Designing a minibinder for a Psychroflexus rhodanese domain

The target is a rhodanese domain-containing protein from Psychroflexus, or possibly one domain of it, and the binder is a helical miniprotein of 81 residues.

Target sequence: MEILKNKILKPFVNISIASFLLVSCNFGNSQIEIVTSDEMEYLILADSVQLIDVRSFEDFQNKHIKGAQSIVFDSDFEENIQLLDKTKPVAVYCRTGRRSKECSQILKDQGFTKIYELKGGLEKWEYQDLLIESNTDVEN

Starting binder: HEEGEEEREREERRREMRRARERMKELVEEGQERIREAIENGEDPDEVAEELMREVEGVGNPERYRSIIRFMNRELKEEAQ

Here is the predicted structure of the unmutated complex.
């Protein structure tokens, strides 16, 4: 039994299957987290995240959270997220939060290790002074 | 007559939101430094978070500040692991 410990560990590390499993376990606890508006405000202010808006570009131009990048959830999404730094956390939002779940899973599958989802999407965002809006006739 | 009370209320609310945001930015910058320092020195970061919560008690929406301080403390403790 003791002889097997040393010999088995060396070859299996080279075989890589065990290495993959160990790496997965070590990364597990906080890869995707749902956050509130307050928590997202912290992440933005701390400059802790790459903030992405996965809505259409037209919706982004009309109104988005300050500091967000437009990366539309479409057939090019997986390619376009490769421009992001995978060593830094990513925060994702859409209109209601529904599409963000799919986007978060794709980000995780593509090697992003920390991902935040905005609960309720832009629809529930509470901080008007952190919104960038196009020129709307707020004259309201 | 279109300006009136609604416009003044809207402007006042925007000013309050700007002040709250500036205070929040100061809280985040100072809080991160204090909590990281406590962790580095082997002190209790939860105690620092409680101090931060007391320092913001008089500010408009105290639950917002407490929520952010709790989240900040948790994130920084995870960062240190």
């Amino acid at each position: 039994m003791e002889i097997l410990k040393n010999k088995i560990l060396k070859p299996f590390v080279n075989i890589s299957i065990a290495s993959f499993l160990l790496v997965s376990c070590n990364f597990g606890n906080s890869q995707i987290e749902i956050v509130t508006s307050d928590e997202m405000e912290y992440l933005i202010l701390a400059d802790s995240v790459q903030l992405i808006d996965v809505r259409s570009f037209e919706d982004f131009q009309n109104k988005h959270i300050k500091g967000a990048q437009s990366i539309v959830f479409d057939s090019d999404f997986e390619e376009n997220i490769q421009l992001l730094d995978k060593t830094k956390p990513v925060a994702v939002y859409c209109r209601t939060g529904r599409r963000s779940k799919e986007c978060s899973q794709i980000l995780k599958d593509q090697g992003f290790t920390k991902i935040y989802e905005l609960k309720g999407g832009l629809e529930k965002w509470e901080y008007q002074d952190l919104l960038i809006e196009s020129n709307t006739d707020v004259e309201n | 007559h279109e300006e009136g009370e609604e416009e003044r209320e809207r402007e006042e609310r925007r000013r309050e939101m700007r002040r709250a945001r500036e205070r929040m930015k100061e809280l985040v910058e100072e809080g991160q430094e204090r909590i990281r320092e406590a962790i580095e020195n082997g002190e209790d970061p939860d105690e620092v978070a409680e101090e931060l919560m007391r320092e913001v008690e008089g500010v408009g929406n105290p639950e917002r500040y407490r929520s952010i301080i709790r989240f900040m403390n948790r994130e920084l403790k995870e960062e240190a692991q």

The site includes a target helix bearing D38, E39, E41, Y42, L43, L45 and A46, strand residues E33, V35, K114 and Y116, and the stretch from E126 to L130. All structures and binding effects here are computed rather than measured, so they may be mistaken. Each variant is compared with the parent sequence, meaning the best design up to that point.

Problem: What does R10E, a charge reversal in the binder's first helix, do?

Solution: The modelled interaction stays about the same, and the parent sequence stands. Neither side chain makes lasting contact with the target, which probably explains why the charge matters so little.

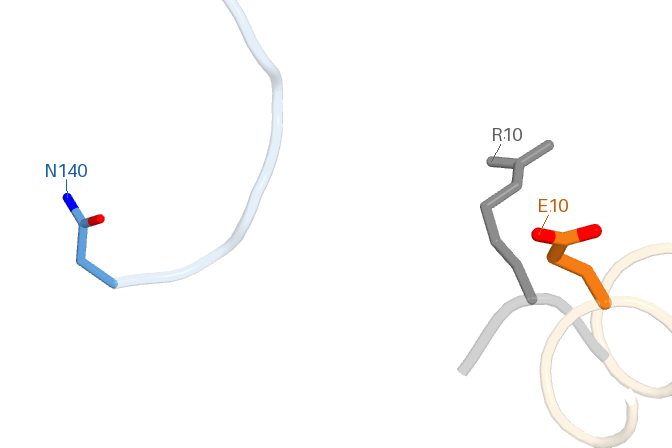
R10E near target N140, with the old side chain gray, the new one orange and target residues blue. Throughout, dashed lines are the polar contacts of just the one model drawn; a bond that most other predictions lack is treated as absent in the text.

Problem: What follows from F71A in the binder's third helix?

Solution: The modelled interaction gets much weaker, and the change is dropped. F71 lies against target V35, E39, Y42, L43 and Y116, a largely hydrophobic patch. With alanine, no reliable placement of the binder emerges, suggesting that a methyl group leaves too much of this patch uncovered.

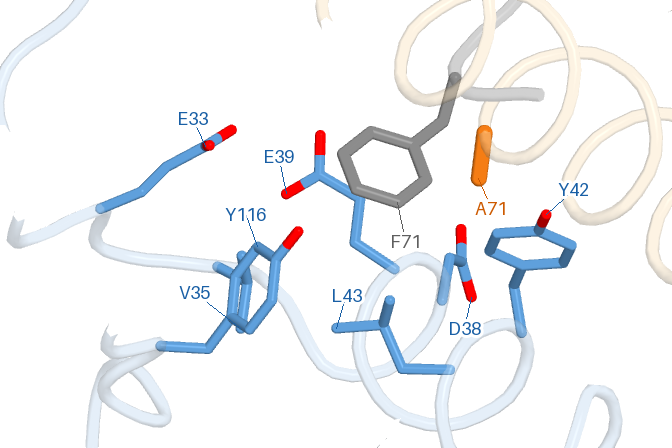
F71A with target V35, E39, Y42, L43 and Y116.

Problem: How does E75P, a turn further along that helix, fare?

Solution: It greatly weakens the modelled interaction and is discarded. Although close to the like-charged target E33, binder E75 rests on target Y116 and hydrogen bonds to it. Proline cannot make that bond and tends to disrupt helices, and either could explain why the binder's position becomes uncertain.

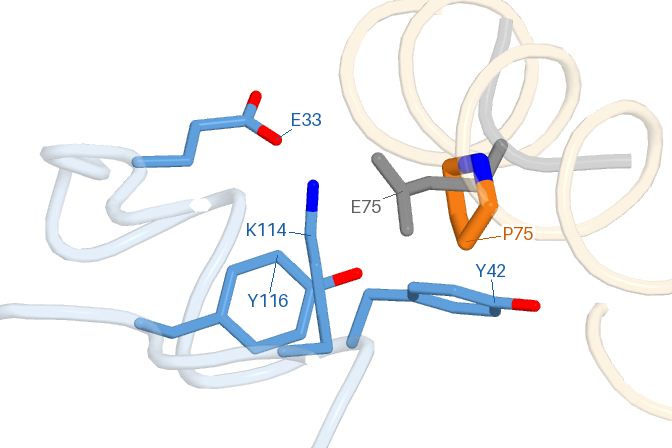
E75P with target E33, Y42, K114 and Y116.

Problem: What happens with F71M?

Solution: The modelled interaction is far weaker, so phenylalanine stays. Methionine still meets target E39, Y42, L43 and Y116 but misses V35. Binder V28 also loses target L45, and binder E75 no longer rests on Y116. Hydrophobicity alone seems insufficient here without the broad, rigid ring.

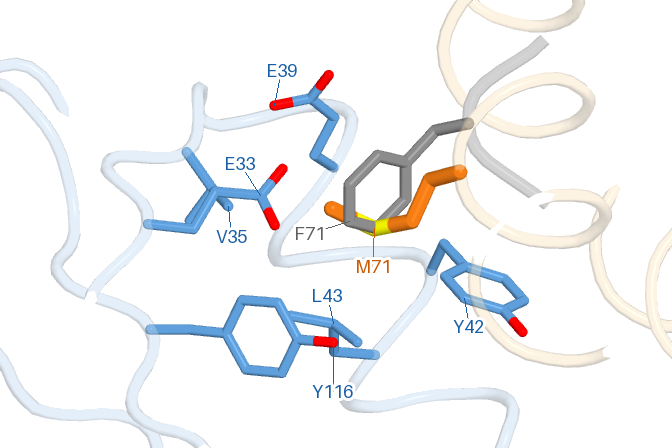
F71M with target V35, E39, Y42, L43 and Y116.

Problem: What do M17F and V28A in the first helix do together with I68Q in the third?

Solution: The modelled interaction gets weaker, and none is kept. F17 retains target D129 but loses Q128, while the smaller A28 keeps Y42 but loses L45 and A46. Q68 adds hydrogen bonds to target E41 and the D38 backbone, as binder R64 loses its salt bridge to E41. Lost packing may outweigh the new bonds, but no single change can be blamed.

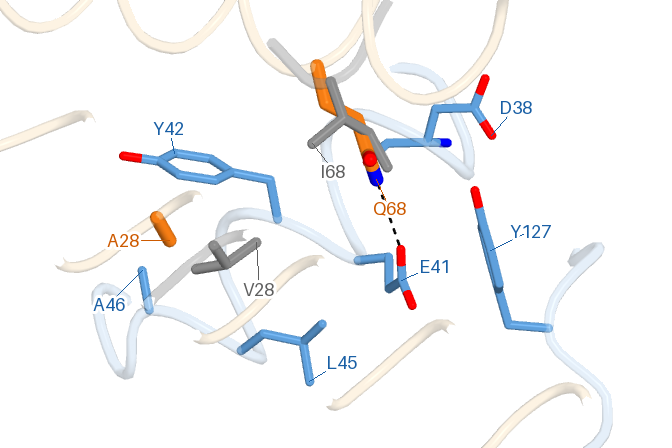
I68Q and V28A with target D38, E41, Y42, L45 and A46.

Problem: What is the effect of I68V?

Solution: The modelled interaction gets stronger, and this variant becomes the parent sequence. Valine touches target D38 and Y42 just as isoleucine does, so the contacts do not explain the gain. The shorter side chain may simply fit more comfortably.

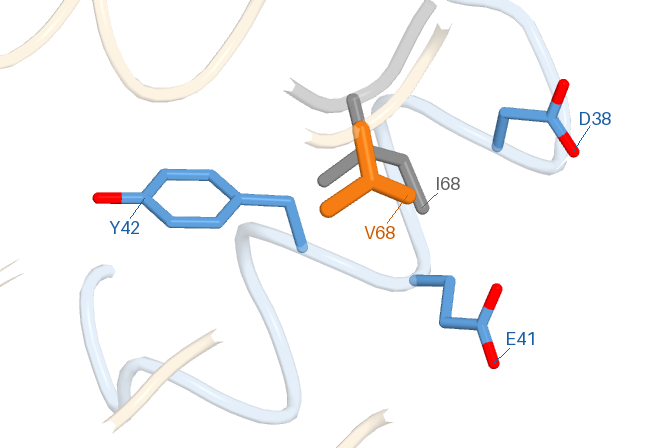
I68V with target D38, E41 and Y42.

Problem: How does the binder respond to M24Q, R64M and F71Y together?

Solution: A much weaker modelled interaction results, and all are rejected. The binder sits differently, with Q24 losing methionine's contacts with target E41 and L45. R64 forms salt bridges to target E41 and D129, whereas the uncharged M64 occupies the patch around Y42 and L43. Y71 ends up far from that patch, against target K88 and P89. Which change drives the rearrangement is unclear.

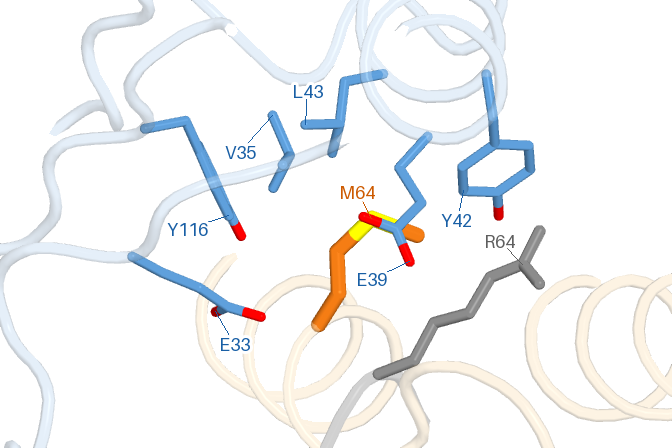
R64M with target E39, Y42, L43 and Y116, the old binder overlaid on the new pose.

Problem: What comes of E2H, near the binder's N-terminus?

Solution: The strength of the modelled interaction hardly moves, and the change is not adopted. Both glutamate and histidine stay clear of the target.

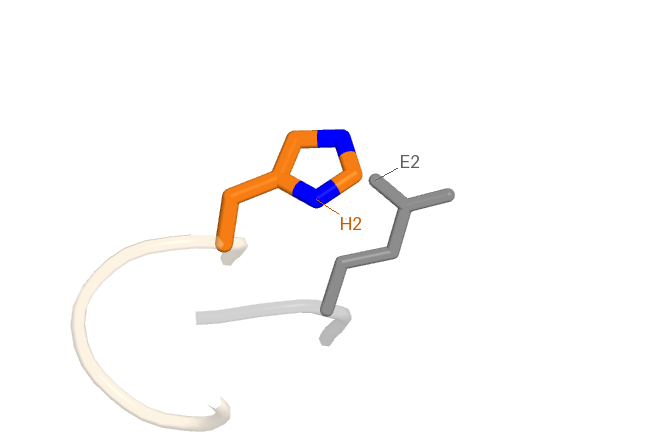
E2H, with the old binder overlaid on the new pose and no target residue close enough to draw.

Problem: What about E33R in the binder's first helix?

Solution: The modelled interaction is essentially unchanged, as is the parent sequence. Arginine might seem suited to an acidic site, but like the glutamate it replaces, it finds no lasting partner on the target.

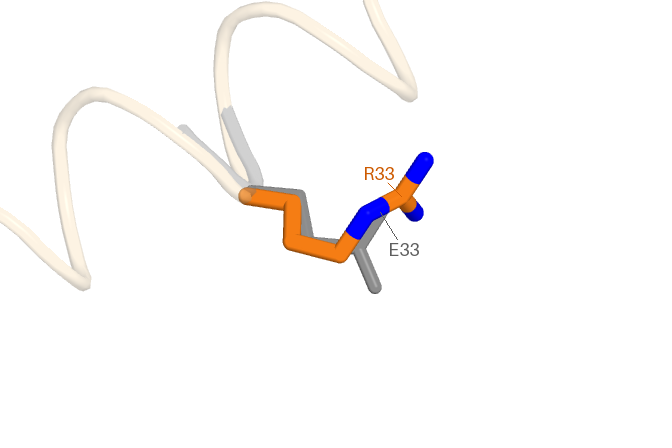
E33R, with the old binder overlaid on the new pose and no target residue within drawing range.

Problem: What happens when Q32F, R64H and S67D are combined?

Solution: The modelled interaction weakens sharply, and the variant, which cannot be placed with any certainty, is set aside. In the parent sequence, Q32 hydrogen bonds to target Y42, R64 pairs with target E41 and D129, and S67 hydrogen bonds to target D38. Phenylalanine lacks a polar group, histidine is short and mostly neutral, and aspartate could repel D38. Any of these might contribute.

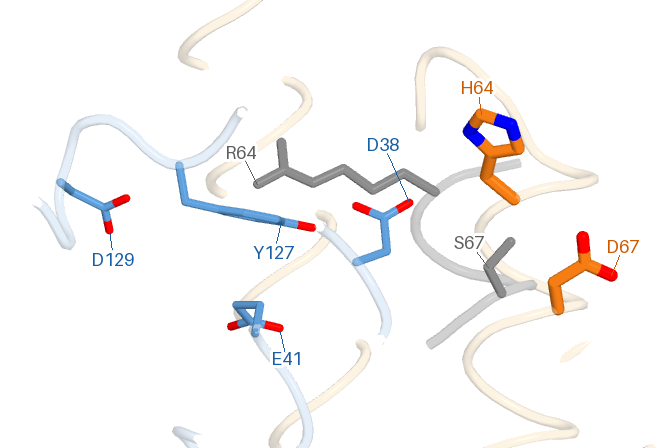
R64H and S67D with target D38, E41, Y127 and D129.

Problem: How does M72L, in the third helix, turn out?

Solution: It leaves the modelled interaction much weaker and is not retained. Leucine still touches target Y42, but the binder shifts. Binder M17, M24 and V28 lose target Q128, L45 and A46 respectively, and although binder E75 gains a salt bridge to K114, binder E78 nears the like-charged target E33. A branched side chain may fit beside Y42 less readily than flexible methionine.

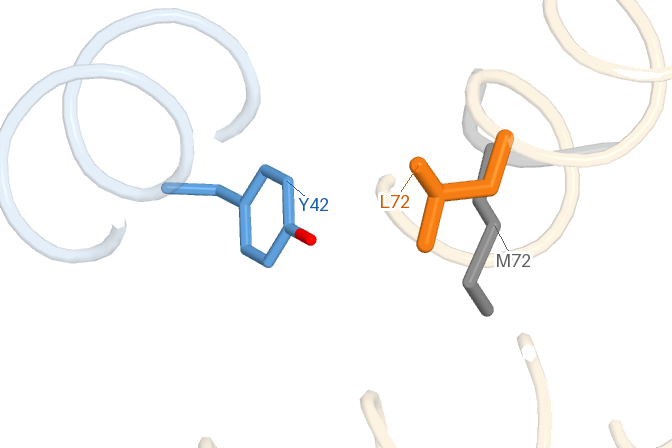
M72L with target Y42, the old binder overlaid on the new pose.

Problem: What do H1N, R21H and P62A do together?

Solution: They strengthen the modelled interaction, and all enter the parent sequence. Positions 1 and 62 have no lasting target contact before or after. R21 lies against target D129 and bonds to its backbone, whereas H21 hydrogen bonds to E41 and nestles against Y127 and L130. Binder M17 moves from target Q128 and D129 to E126 and Y127, and binder R18 gains a salt bridge to D129. Histidine's compact polar ring may suit this mixed surface, but removing proline could also steady the third helix, so the credit cannot be assigned.

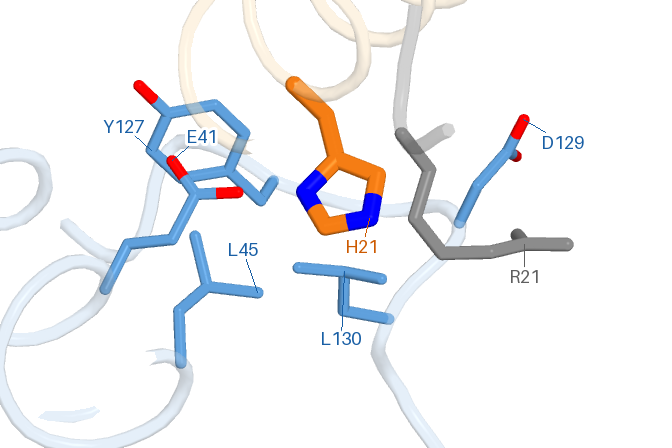
R21H with target E41, Y127, D129 and L130.

Problem: What is the result of M17L, M72F and E78D?

Solution: The modelled interaction becomes far weaker, and the parent sequence holds. L17 loses methionine's contacts with target E126 and Y127, and D78 lacks glutamate's salt bridge to target K114. F72 still touches Y42, but binder H21 loses target L130. Shorter reach at 17 and 78, or added bulk at 72, could be responsible.

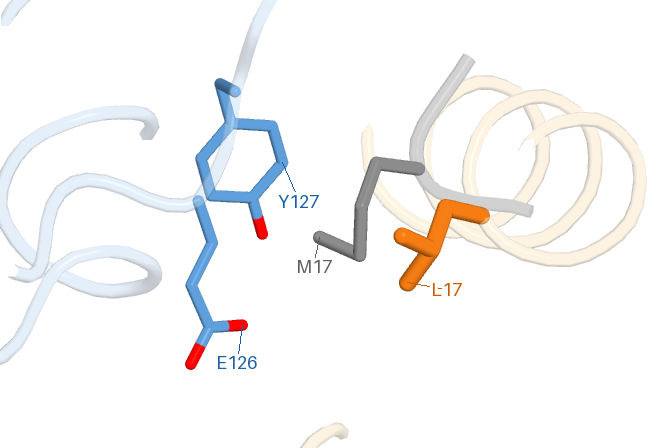
M17L with target E126 and Y127.

Problem: And what of K25R, M72F and R74K?

Solution: Here the modelled interaction gets much weaker, so none is carried forward. R25 keeps lysine's contact with target L45 and adds salt bridges to E41 and D129. F72 stays against Y42, and K74 preserves the salt bridge to target E33. However, binder M17 loses E126 and Y127, and binder R18 loses D129. M72F is a suspect because it also appears in the previous variant, but it is not tested alone.

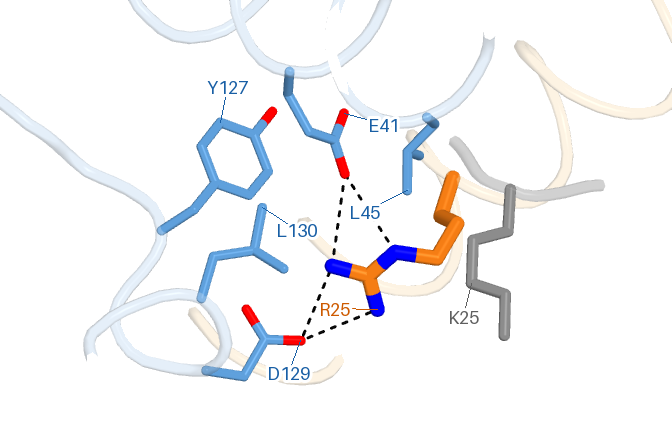
K25R with target E41, L45 and D129.

Problem: What does E29K do in the first helix?

Solution: It gives a weaker modelled interaction and is left out. Neither residue holds a contact with the target. Binder R64 stops resting on target D38, but the contacts offer no clear link between that loss and the change.

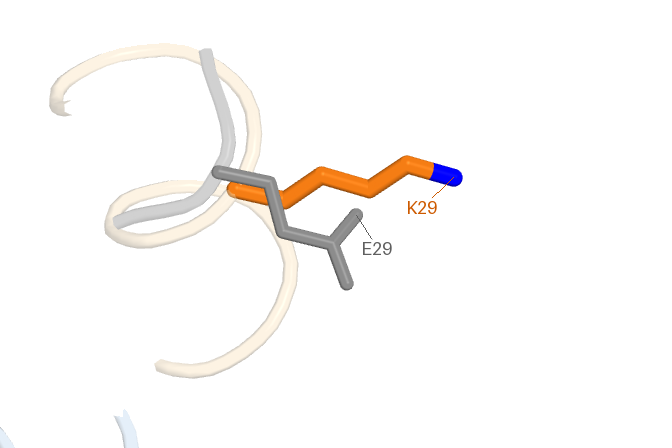
E29K, with no target residue near enough to draw.

Problem: How does F71Q fare?

Solution: The modelled interaction weakens greatly, and F71 remains. Glutamine touches target E39 and Y42 but gives up V35, L43 and Y116, and contacts along the binder's first helix rearrange. As with alanine and methionine, the likely problem is incomplete coverage of the hydrophobic patch.

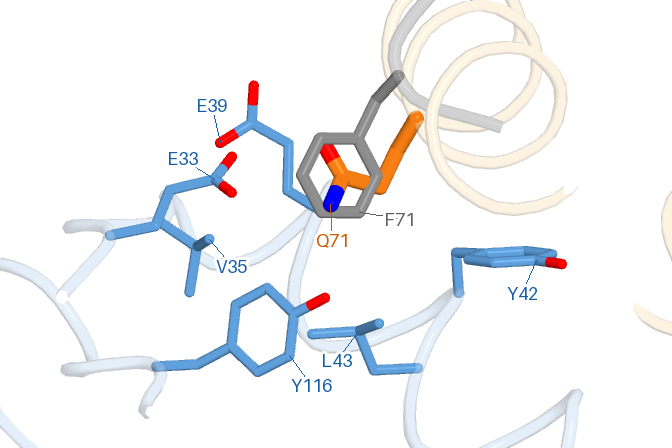
F71Q with target V35, E39, Y42, L43 and Y116.

Problem: What follows from M72W?

Solution: Tryptophan makes the modelled interaction much weaker and is rejected. Methionine lies against target Y42, while this variant has no dependable bound arrangement. Taken with the leucine and phenylalanine variants, this suggests a space that suits a slender, flexible side chain.

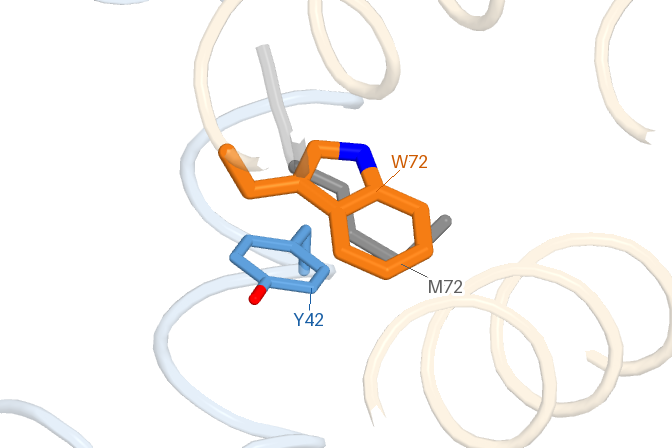
M72W with target Y42, the variant overlaid on the earlier design's pose.

Problem: What is the effect of A20V in the first helix?

Solution: The modelled interaction gets stronger, and the change joins the parent sequence. Alanine only grazes target Y127, whereas valine sits against the ring. Filling that gap probably outweighs the loss of binder M24's contacts with target D38 and E41.

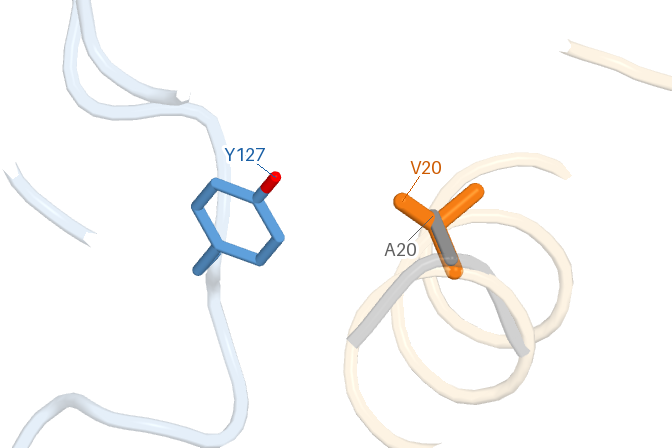
A20V with target Y127.

The best design overall carries H1N, A20V, R21H, P62A and I68V. Its modelled interaction is far stronger than the starting binder's, and its interface is predicted with confidence.

Final binder: NEEGEEEREREERRREMRRVHERMKELVEEGQERIREAIENGEDPDEVAEELMREVEGVGNAERYRSVIRFMNRELKEEAQ

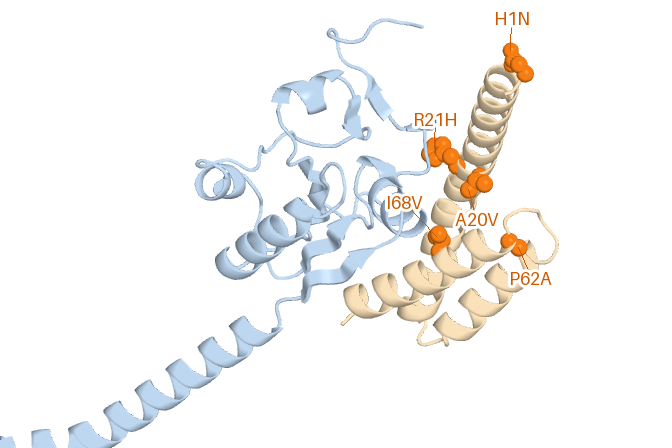
The final complex, with the target pale blue, the binder pale orange and side chains that differ from the start as orange spheres.

For this target, the predictions favor a hydrophobic core built around the binder's third helix: phenylalanine at 71 over target V35, Y42 and L43, flexible methionine at 72 against Y42, and compact valine at 68 beside D38 and Y42. On the first helix they favor valine at 20 against target Y127. With less direct evidence, they support M17 and H21 near that same ring, and M24 and V28 against target L45.

Around this core, the favored design has polar partners. Binder Q32 and E75 hydrogen bond to target Y42 and Y116, while arginines at 13, 14, 18, 64 and 74 pair with the target's acidic residues. The predictions argue against smaller or polar residues at 71, branched or bulky ones at 72, and proline at 75. They give no support to adding positive charge away from the interface, or to gaining polar contacts at the expense of existing packing.